The surface that this nanobody covered on its target, a DUF3795 domain-containing protein, was largely helical. It brought together a stretch near the N terminus, the helix that follows it, and helices near the C terminus, with exposed glutamates and lysines scattered among hydrophobic side chains. All structures and binding effects described here were predicted by computation, and none was measured at the bench.

Target sequence: MSEKISFCGLICSECPAFIAKRTNNDEFRKKAVKEWSSEEFPLKIEDINCDGCIDGEELFKGCMMCEVRKCGLEKEVINCAYCGEYPCDTLENVWNMLGIAEARKVLDNIRKAQH

Starting nanobody: QVQLVESGGALVQPGGSLRLSCAASGFDDIFDALRWYRQAPGKEREWVATIYGISGRTAYEDSVKGRFTISRDDARNTVYLQMNSLKPEDTAVYYCAKGVGHFFGRENPNSWGQGTQVTVSS

Computed backbone of the complex, before any changes:
Amino acid sequence: MSEKISFCGLICSECPAFIAKRTNNDEFRKKAVKEWSSEEFPLKIEDINCDGCIDGEELFKGCMMCEVRKCGLEKEVINCAYCGEYPCDTLENVWNMLGIAEARKVLDNIRKAQH
Amino acid sequence: QVQLVESGGALVQPGGSLRLSCAASGFDDIFDALRWYRQAPGKEREWVATIYGISGRTAYEDSVKGRFTISRDDARNTVYLQMNSLKPEDTAVYYCAKGVGHFFGRENPNSWGQGTQVTVSS
Repeated sequence: MSEKISFCGLICSECPAFIAKRTNNDEFRKKAVKEWSSEEFPLKIEDINCDGCIDGEELFKGCMMCEVRKCGLEKEVINCAYCGEYPCDTLENVWNMLGIAEARKVLDNIRKAQH
Repeated sequence: QVQLVESGGALVQPGGSLRLSCAASGFDDIFDALRWYRQAPGKEREWVATIYGISGRTAYEDSVKGRFTISRDDARNTVYLQMNSLKPEDTAVYYCAKGVGHFFGRENPNSWGQGTQVTVSS
């Protein structure tokens, strides 16, 4: 399966911001704004775009501040499955905070395929 | 108000089957990703399965893969967890959770249902 995978194991083809940009679909953007916005993190429709966190030119605002992405870029890894520290507390915190437990399975499988 | 209601939990013998339901008011958007979590006594709540609205892709925790099936019925705004070949270690309170795509506010009470008890005991 030739899929774009984030540093933390998210499948971009399941992400509203990634899909909305590819399809230029404002209905998808409206849904994400409604569900993701808060007073601490206000969003507009124009914010719902993403090319992927590893090599993308445009990123969703929340991914720009992600500590896992920042670390992955500094270490120049393909994703966290290729990191010698895997899994680490920073990654575990992101998985737990966002409730994206399936992302760990994605990276575990990638790691197994390396051996 | 909590807009997710789990049902179907019961006492069942090992090897038995059970089907859980999660009724999700306002579940009419293909972006919604629904998840089942479970929590055994004295343990942290753990992920069981996910179904994405956009693709219908499913994912399962390793210990349930092949035994549990997550599915959704958009006409009824309901997500199901079909549990087969149940084992005592499946005993837990099962929660459904709703998010948009990959993101789900784990700390937000509105993201969770109130849970349904599954007990697998001989």

Numbering runs sequentially along each chain and follows no antibody scheme. In the starting model, CDR1 lay against target P16, F28 and K31, CDR2 reached target E14 and E102, and CDR3 touched all three segments. Each mutant was made from the current lead, initially this starting design, and compared with it.

D29E/T50K/F103V/R106Y was predicted to impair binding severely. In the lead, binder D29 formed a salt bridge with target K31, T50 hydrogen-bonded to target E102, F103 rested on target W36 and L98, and R106 grazed target N96. The mutant could not be placed reliably, so the damage could not be traced to one mutation.

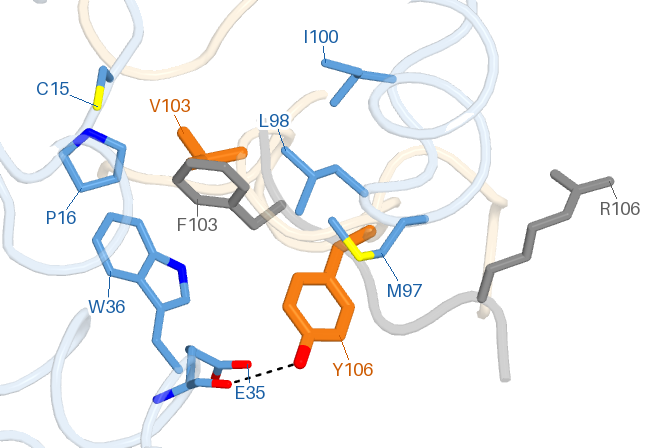
F103V and R106Y near target W36, M97 and L98, with old side chains in gray, new ones in orange and target residues in blue. The close-ups each come from a single predicted structure, whose polar contacts are dashed; the text follows the consensus of the predictions, so the two can differ.

R35Y, in CDR1, was strongly disfavored by the calculation. The arginine had paired with target E102, and no dependable pose emerged without it. Tyrosine offers a carboxylate no positive charge, which suggests that this salt bridge helped to seat the nanobody.

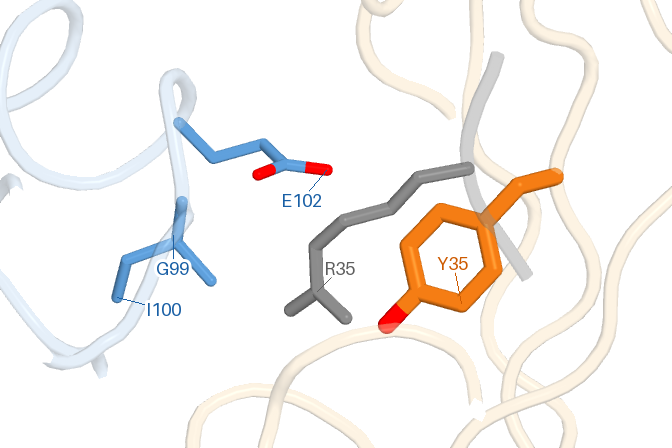
R35Y beside target G99, I100 and E102.

With F31W/I54H/S55R/R57W, the nanobody was far less likely to bind, by the model. Binder F31 had lain on target P16, F28 and K31, and I54 on target I19, while S55 and R57 both engaged target E14. The model found no convincing arrangement, perhaps because so much added bulk crowded these two loops.

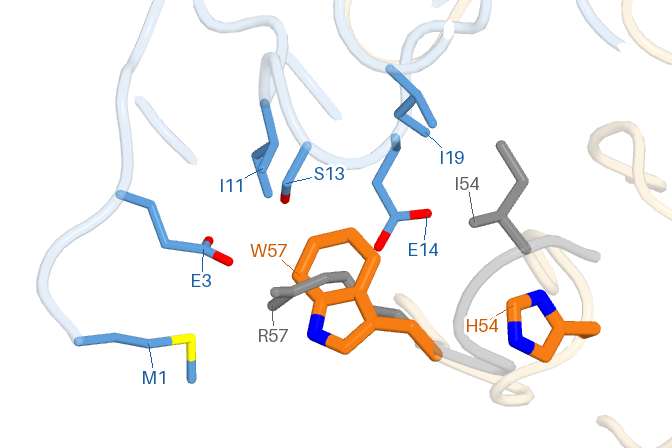
R57W and I54H, overlaid on the earlier pose, near target E3, I11, E14 and I19.

The modelled interface deteriorated with D29I/R35K/S55I/A59V. Isoleucines could reproduce neither the salt bridge from D29 to target K31 nor the hydrogen bond from S55 to target E14. Lysine kept the charge that had faced target E102, which A59 only brushed. The pose was uncertain, leaving the individual effects unresolved.

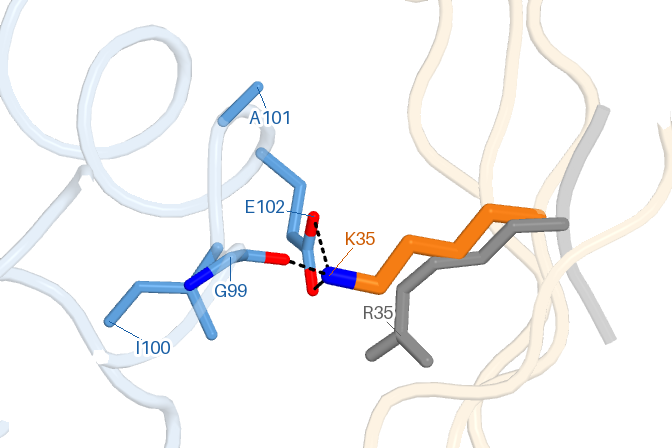
R35K near target G99, A101 and E102.

S55N/R57F/F103D/F104K was predicted to diminish binding sharply. It removed the arginine that bridged to target E3 and E14, and put charges where two CDR3 phenylalanines had covered target W36, L98 and G99. Either could be costly, but there was no trustworthy structure to tell them apart.

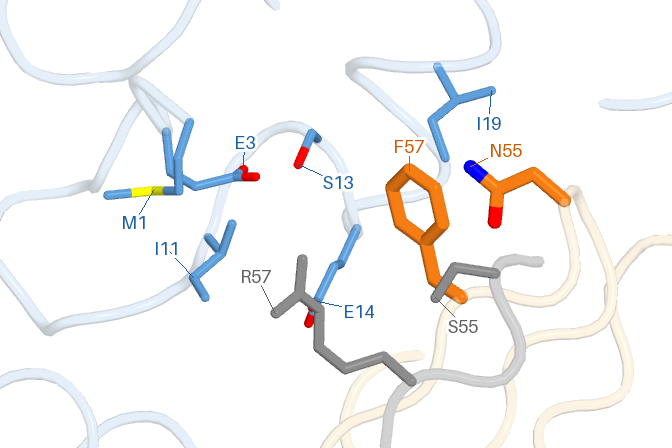
R57F and S55N near target E3, I11 and E14.

V100Y, in CDR3, was predicted to improve binding and became the current lead. Valine had touched target K31, E35 and W36. Tyrosine kept those contacts, extended to target P16 and A32, and made a backbone hydrogen bond to target W36. Binder F31 also gained target E14 and C15, although I54 lost target I19. The ring probably filled a space between helices that valine was too short to span.

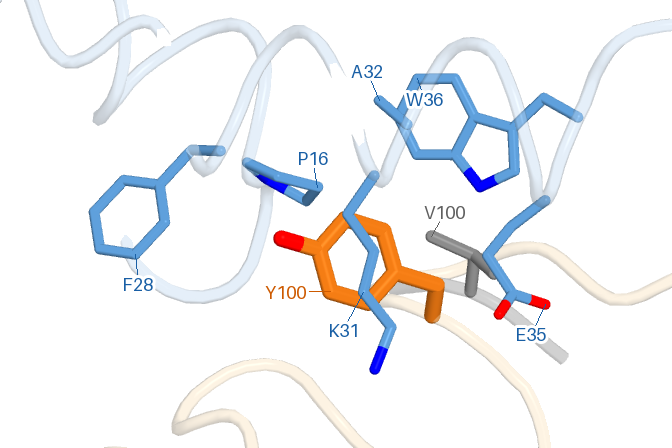
V100Y among target P16, K31, A32, E35 and W36.

The calculation disfavored Y100M. Methionine packed against the same target residues as tyrosine, but the hydrogen bond to target W36 disappeared, the pose shifted, and binder F31 left target E14, C15 and I19. Reach alone was apparently insufficient, and a rigid ring may brace this site better than a flexible chain.

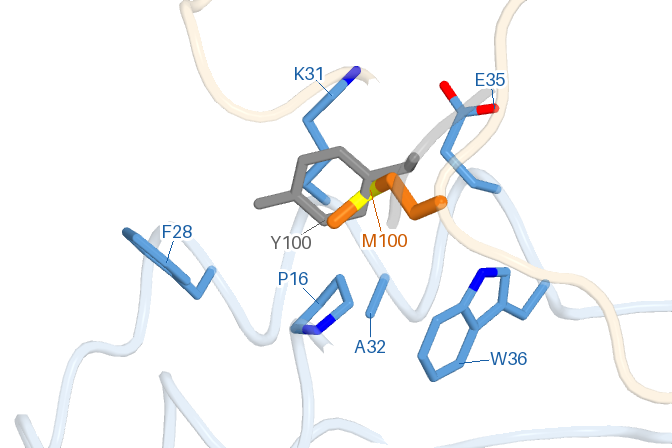
Y100M among target P16, K31, E35 and W36.

D32K/F103D made binding less likely in the model. Binder D32 had paired with target K31, and F103 had sat against target L10, W36 and L98. The nanobody moved, and neither replacement held a steady contact. A lysine facing another lysine and a carboxylate facing a hydrophobic patch were both plausible liabilities.

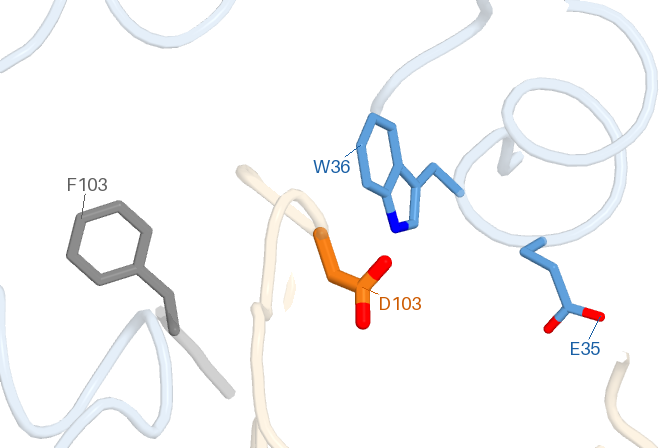
F103D near target E35 and W36, with the old binder overlaid on the new pose.

For R35H/Y100I/H102V/F103L, the prediction was a large loss of binding. The mutations removed the salt bridge to target E102 along with three CDR3 rings, including that of binder H102, which had contacted target L10, I11, E14 and C15. With no reliable pose, none could be blamed individually.

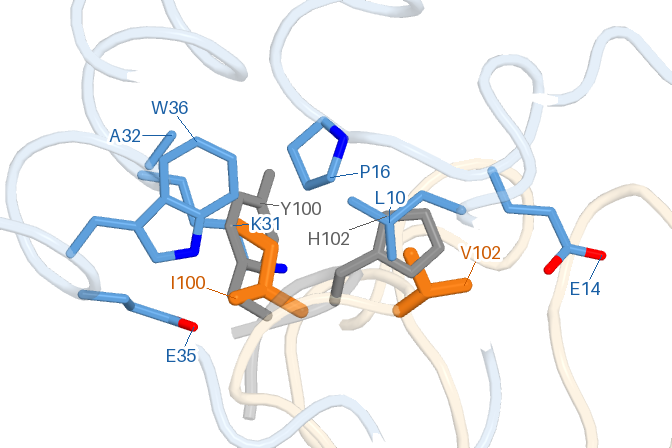
Y100I and H102V near target L10, E14, P16 and W36.

S55I/F103Y left predicted binding about the same and was not kept. Isoleucine gave up the serine's hydrogen bond to target E14, while tyrosine stayed on target W36 and L98 but lost L10. Both mutations may have been tolerated, or their effects may have cancelled.

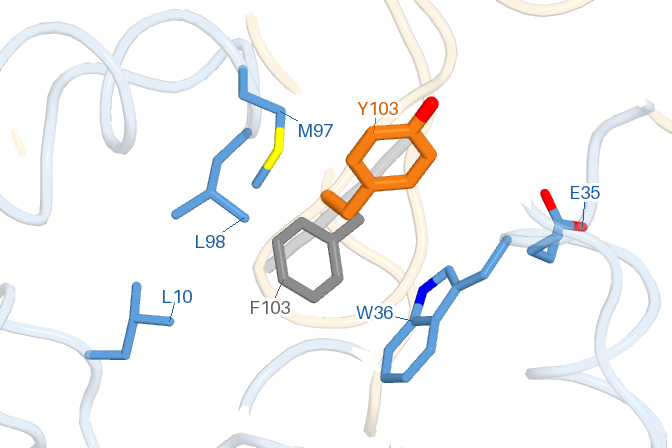
F103Y near target L10, W36 and L98.

R57K, in CDR2, was neither favored nor disfavored by the calculation, so arginine stayed. Lysine lost the salt bridges to target E3 and E14 and the contact with target I11. Meanwhile binder D29 paired with target K31, and the I54 backbone bonded to target E14. Either these gains compensated, or the arginine contributed less than its contacts suggested.

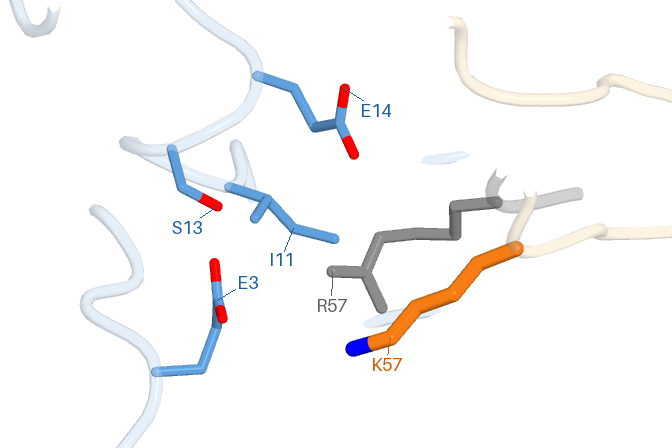
R57K beside target E3, I11 and E14.

T50S/F103Y was predicted to boost binding, and both mutations entered the lead. Serine preserved the hydrogen bond to target E102 with less packing, and tyrosine again lay on target W36 and L98. Next door, binder F104 gained a backbone-to-backbone hydrogen bond with target L98 and contact with target G99. CDR3 may have settled more snugly, but F103Y had also appeared in a neutral mutant and could not take sole credit.

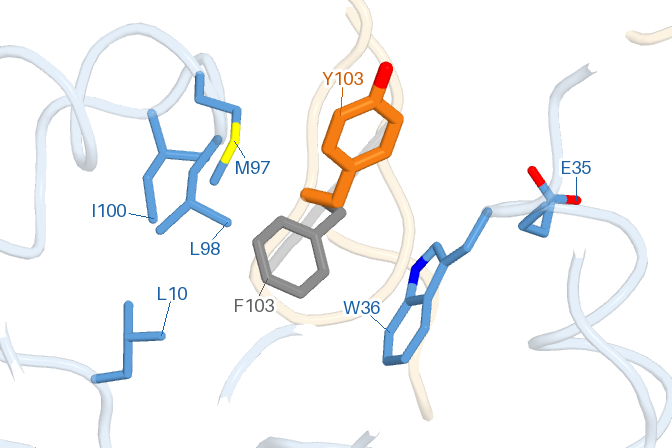
F103Y near target L10, W36, M97 and L98.

Y100S impaired predicted binding. Where tyrosine had spanned target P16 and the helix carrying K31 and W36, serine merely grazed target W36 and L98. The pose changed, and binder F31 slid from target E14, C15 and I19 toward K31, A32 and E35, seemingly occupying the surface the tyrosine had vacated.

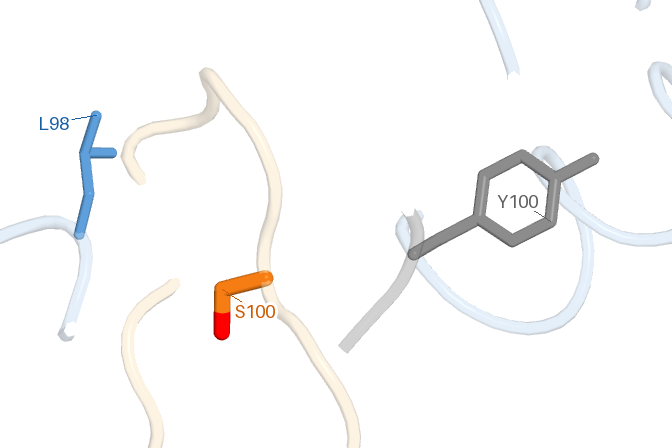
Y100S near target L98, with the old binder overlaid on the new pose.

Under S50T/Y52L/Y100T/H102K, the modelled interface deteriorated greatly. Binder T50 regained packing on target E102, but L52 lost the tyrosine's hold on that glutamate. In CDR3, T100 scarcely reached target E35 and W36, and K102 kept none of the histidine's contacts. The nanobody shifted, plausibly because CDR3 had lost two footholds at once.

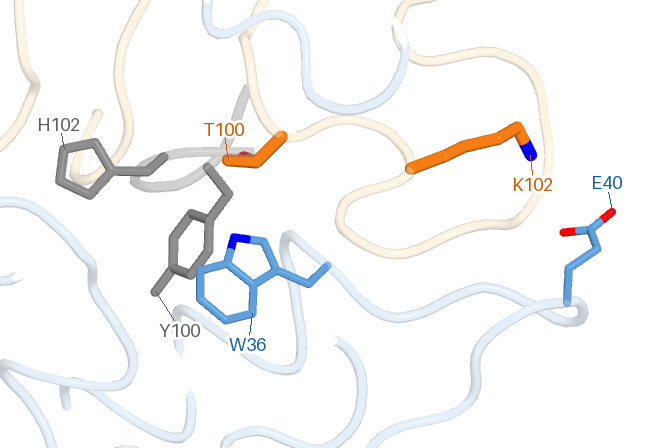
Y100T and H102K near target W36 and E40, with the old binder overlaid on the new pose.

D29E/S50T/Y100P/Y103F was much less likely to bind, by the model, and had no well-defined pose. Binder D29 had only skimmed target K31, and positions 50 and 103 returned to their starting residues. Proline was thus the natural suspect, lacking both the aromatic ring and a backbone NH, though it was not tested alone.

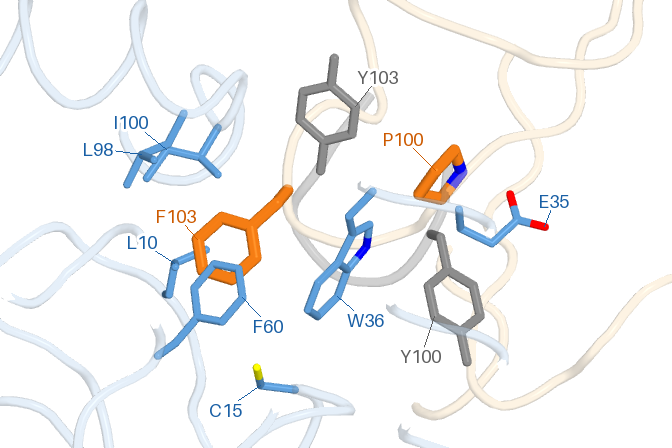
Y103F and Y100P near target L10, E35, W36 and L98.

I30L/S50T/Y52I/E107P was favored by the calculation and became the current lead. Binder L30 stayed on target F28, and T50 both bonded to and packed against target E102, which binder A59 now touched too. I52 kept target E14 but gave up the hydrogen bond to target E102. Position 107 made no steady contact before or after, so any effect of proline probably came through loop shape or charge. The contacts did not clearly explain the gain.

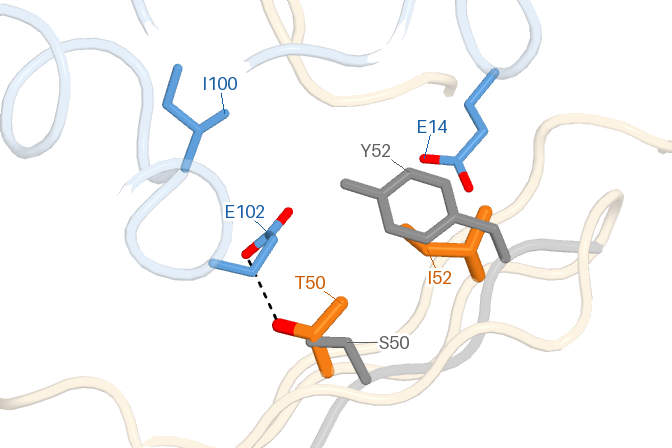
Y52I and S50T near target E14, I100 and E102.

R35N/I52H was predicted to diminish binding. Asparagine retained a hydrogen bond to the backbone of target G99 but lost the salt bridge to target E102. Histidine supplied a new hydrogen bond to that glutamate, yet the pose moved and binder F31 left target E14, C15 and I19. Together with R35Y, this suggested that a neutral polar group was a poor substitute for the arginine.

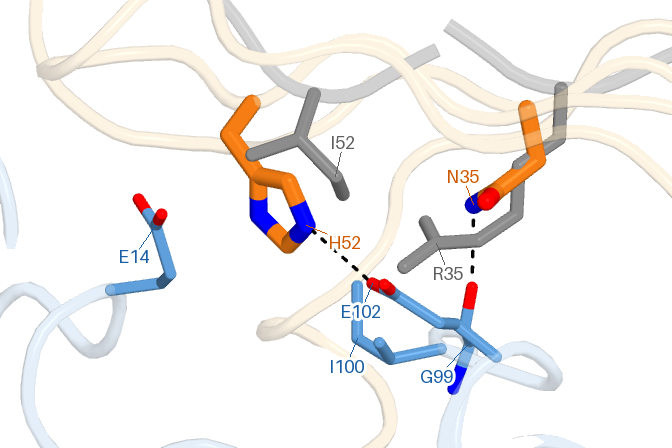
I52H and R35N near target E14, G99 and E102.

The model rated I52Y/Y100V/G101I/H102K less likely to bind. Binder Y52 recovered its hydrogen bond to target E102, but CDR3 was displaced. V100 lay on target L98, I101 brushed the same residue, and K102 moved to target M97, abandoning the loop's former contacts around target L10, P16 and W36. That rearrangement probably outweighed the recovered bond.

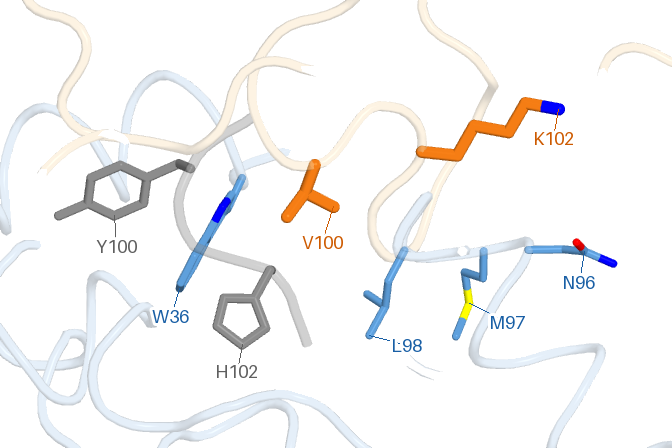
Y100V and H102K near target W36, M97 and L98, with the old binder overlaid on the new pose.

H102V improved the modelled interface and was carried forward. Histidine had touched target L10 and E14 and hydrogen-bonded to the backbone of target I11. Valine surrendered that bond and sat against target L10 and E102. Binder F104 also reached target F41, and D29 regained its salt bridge with target K31. A compact nonpolar side chain may fit beside the leucine more comfortably, and cost less to bury, than an imidazole.

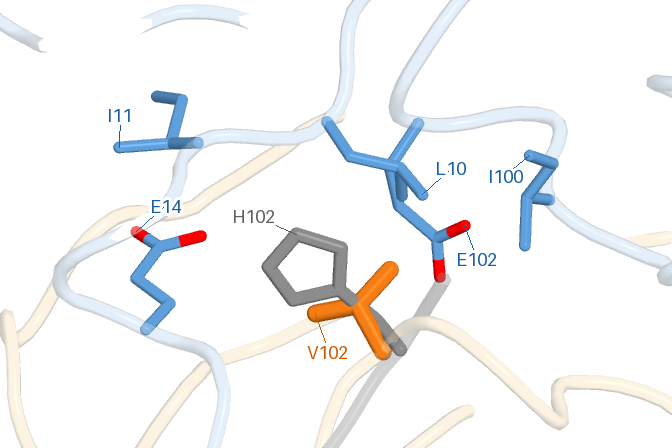
H102V among target L10, I11, E14 and E102.

This mutant was the best design of the run. It carried I30L/Y52I/V100Y/H102V/F103Y/E107P relative to the start, had a confidently modelled interface, and was predicted to be far more likely to bind than the starting nanobody.

Final nanobody: QVQLVESGGALVQPGGSLRLSCAASGFDDLFDALRWYRQAPGKEREWVATIIGISGRTAYEDSVKGRFTISRDDARNTVYLQMNSLKPEDTAVYYCAKGYGVYFGRPNPNSWGQGTQVTVSS

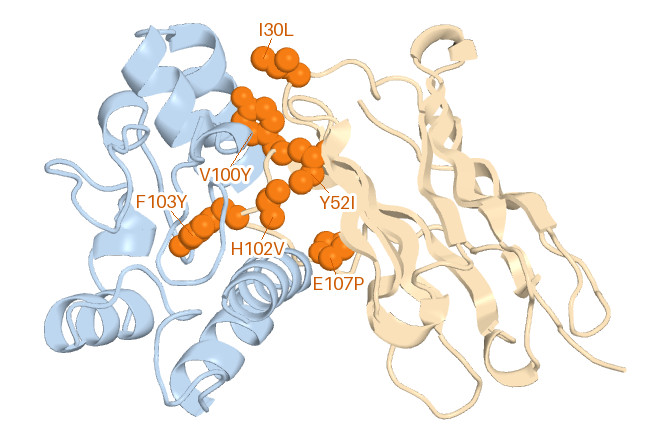
The whole final complex, with the target in pale blue, the binder in pale orange and side chains that differ from the start as orange spheres.

Against this target, the predictions favored a CDR3 rich in aromatic and nonpolar side chains. The clearest preference was tyrosine at binder position 100, lodged between target P16 and the helix bearing K31, A32, E35 and W36. Valine at binder 102, against target L10, was the other gain isolated by a single mutation. In the final model, aromatic residues at 103 and 104 covered target L10, W36, F41, F60 and L98, while the backbone of binder G105 and R106 bonded to that of target L98. In CDR1, L30 and F31 shared target F28, and F31 extended across target E14, C15, P16 and I19.

Around this core, the calculation favored partners for the target's charges: arginine at binder 35 and a small hydroxyl side chain at 50 for target E102, with aspartates retained at 29 and 62 opposite target K31 and K105. The CDR2 contacts with target E14 seemed more forgiving, accommodating isoleucine at 52 or lysine at 57. The predictions argued against small or flexible replacements for binder Y100 and against removing the charge of R35. Less certainly, since they were tried only alongside other mutations, charged residues at binder 102 to 104 were also disfavored.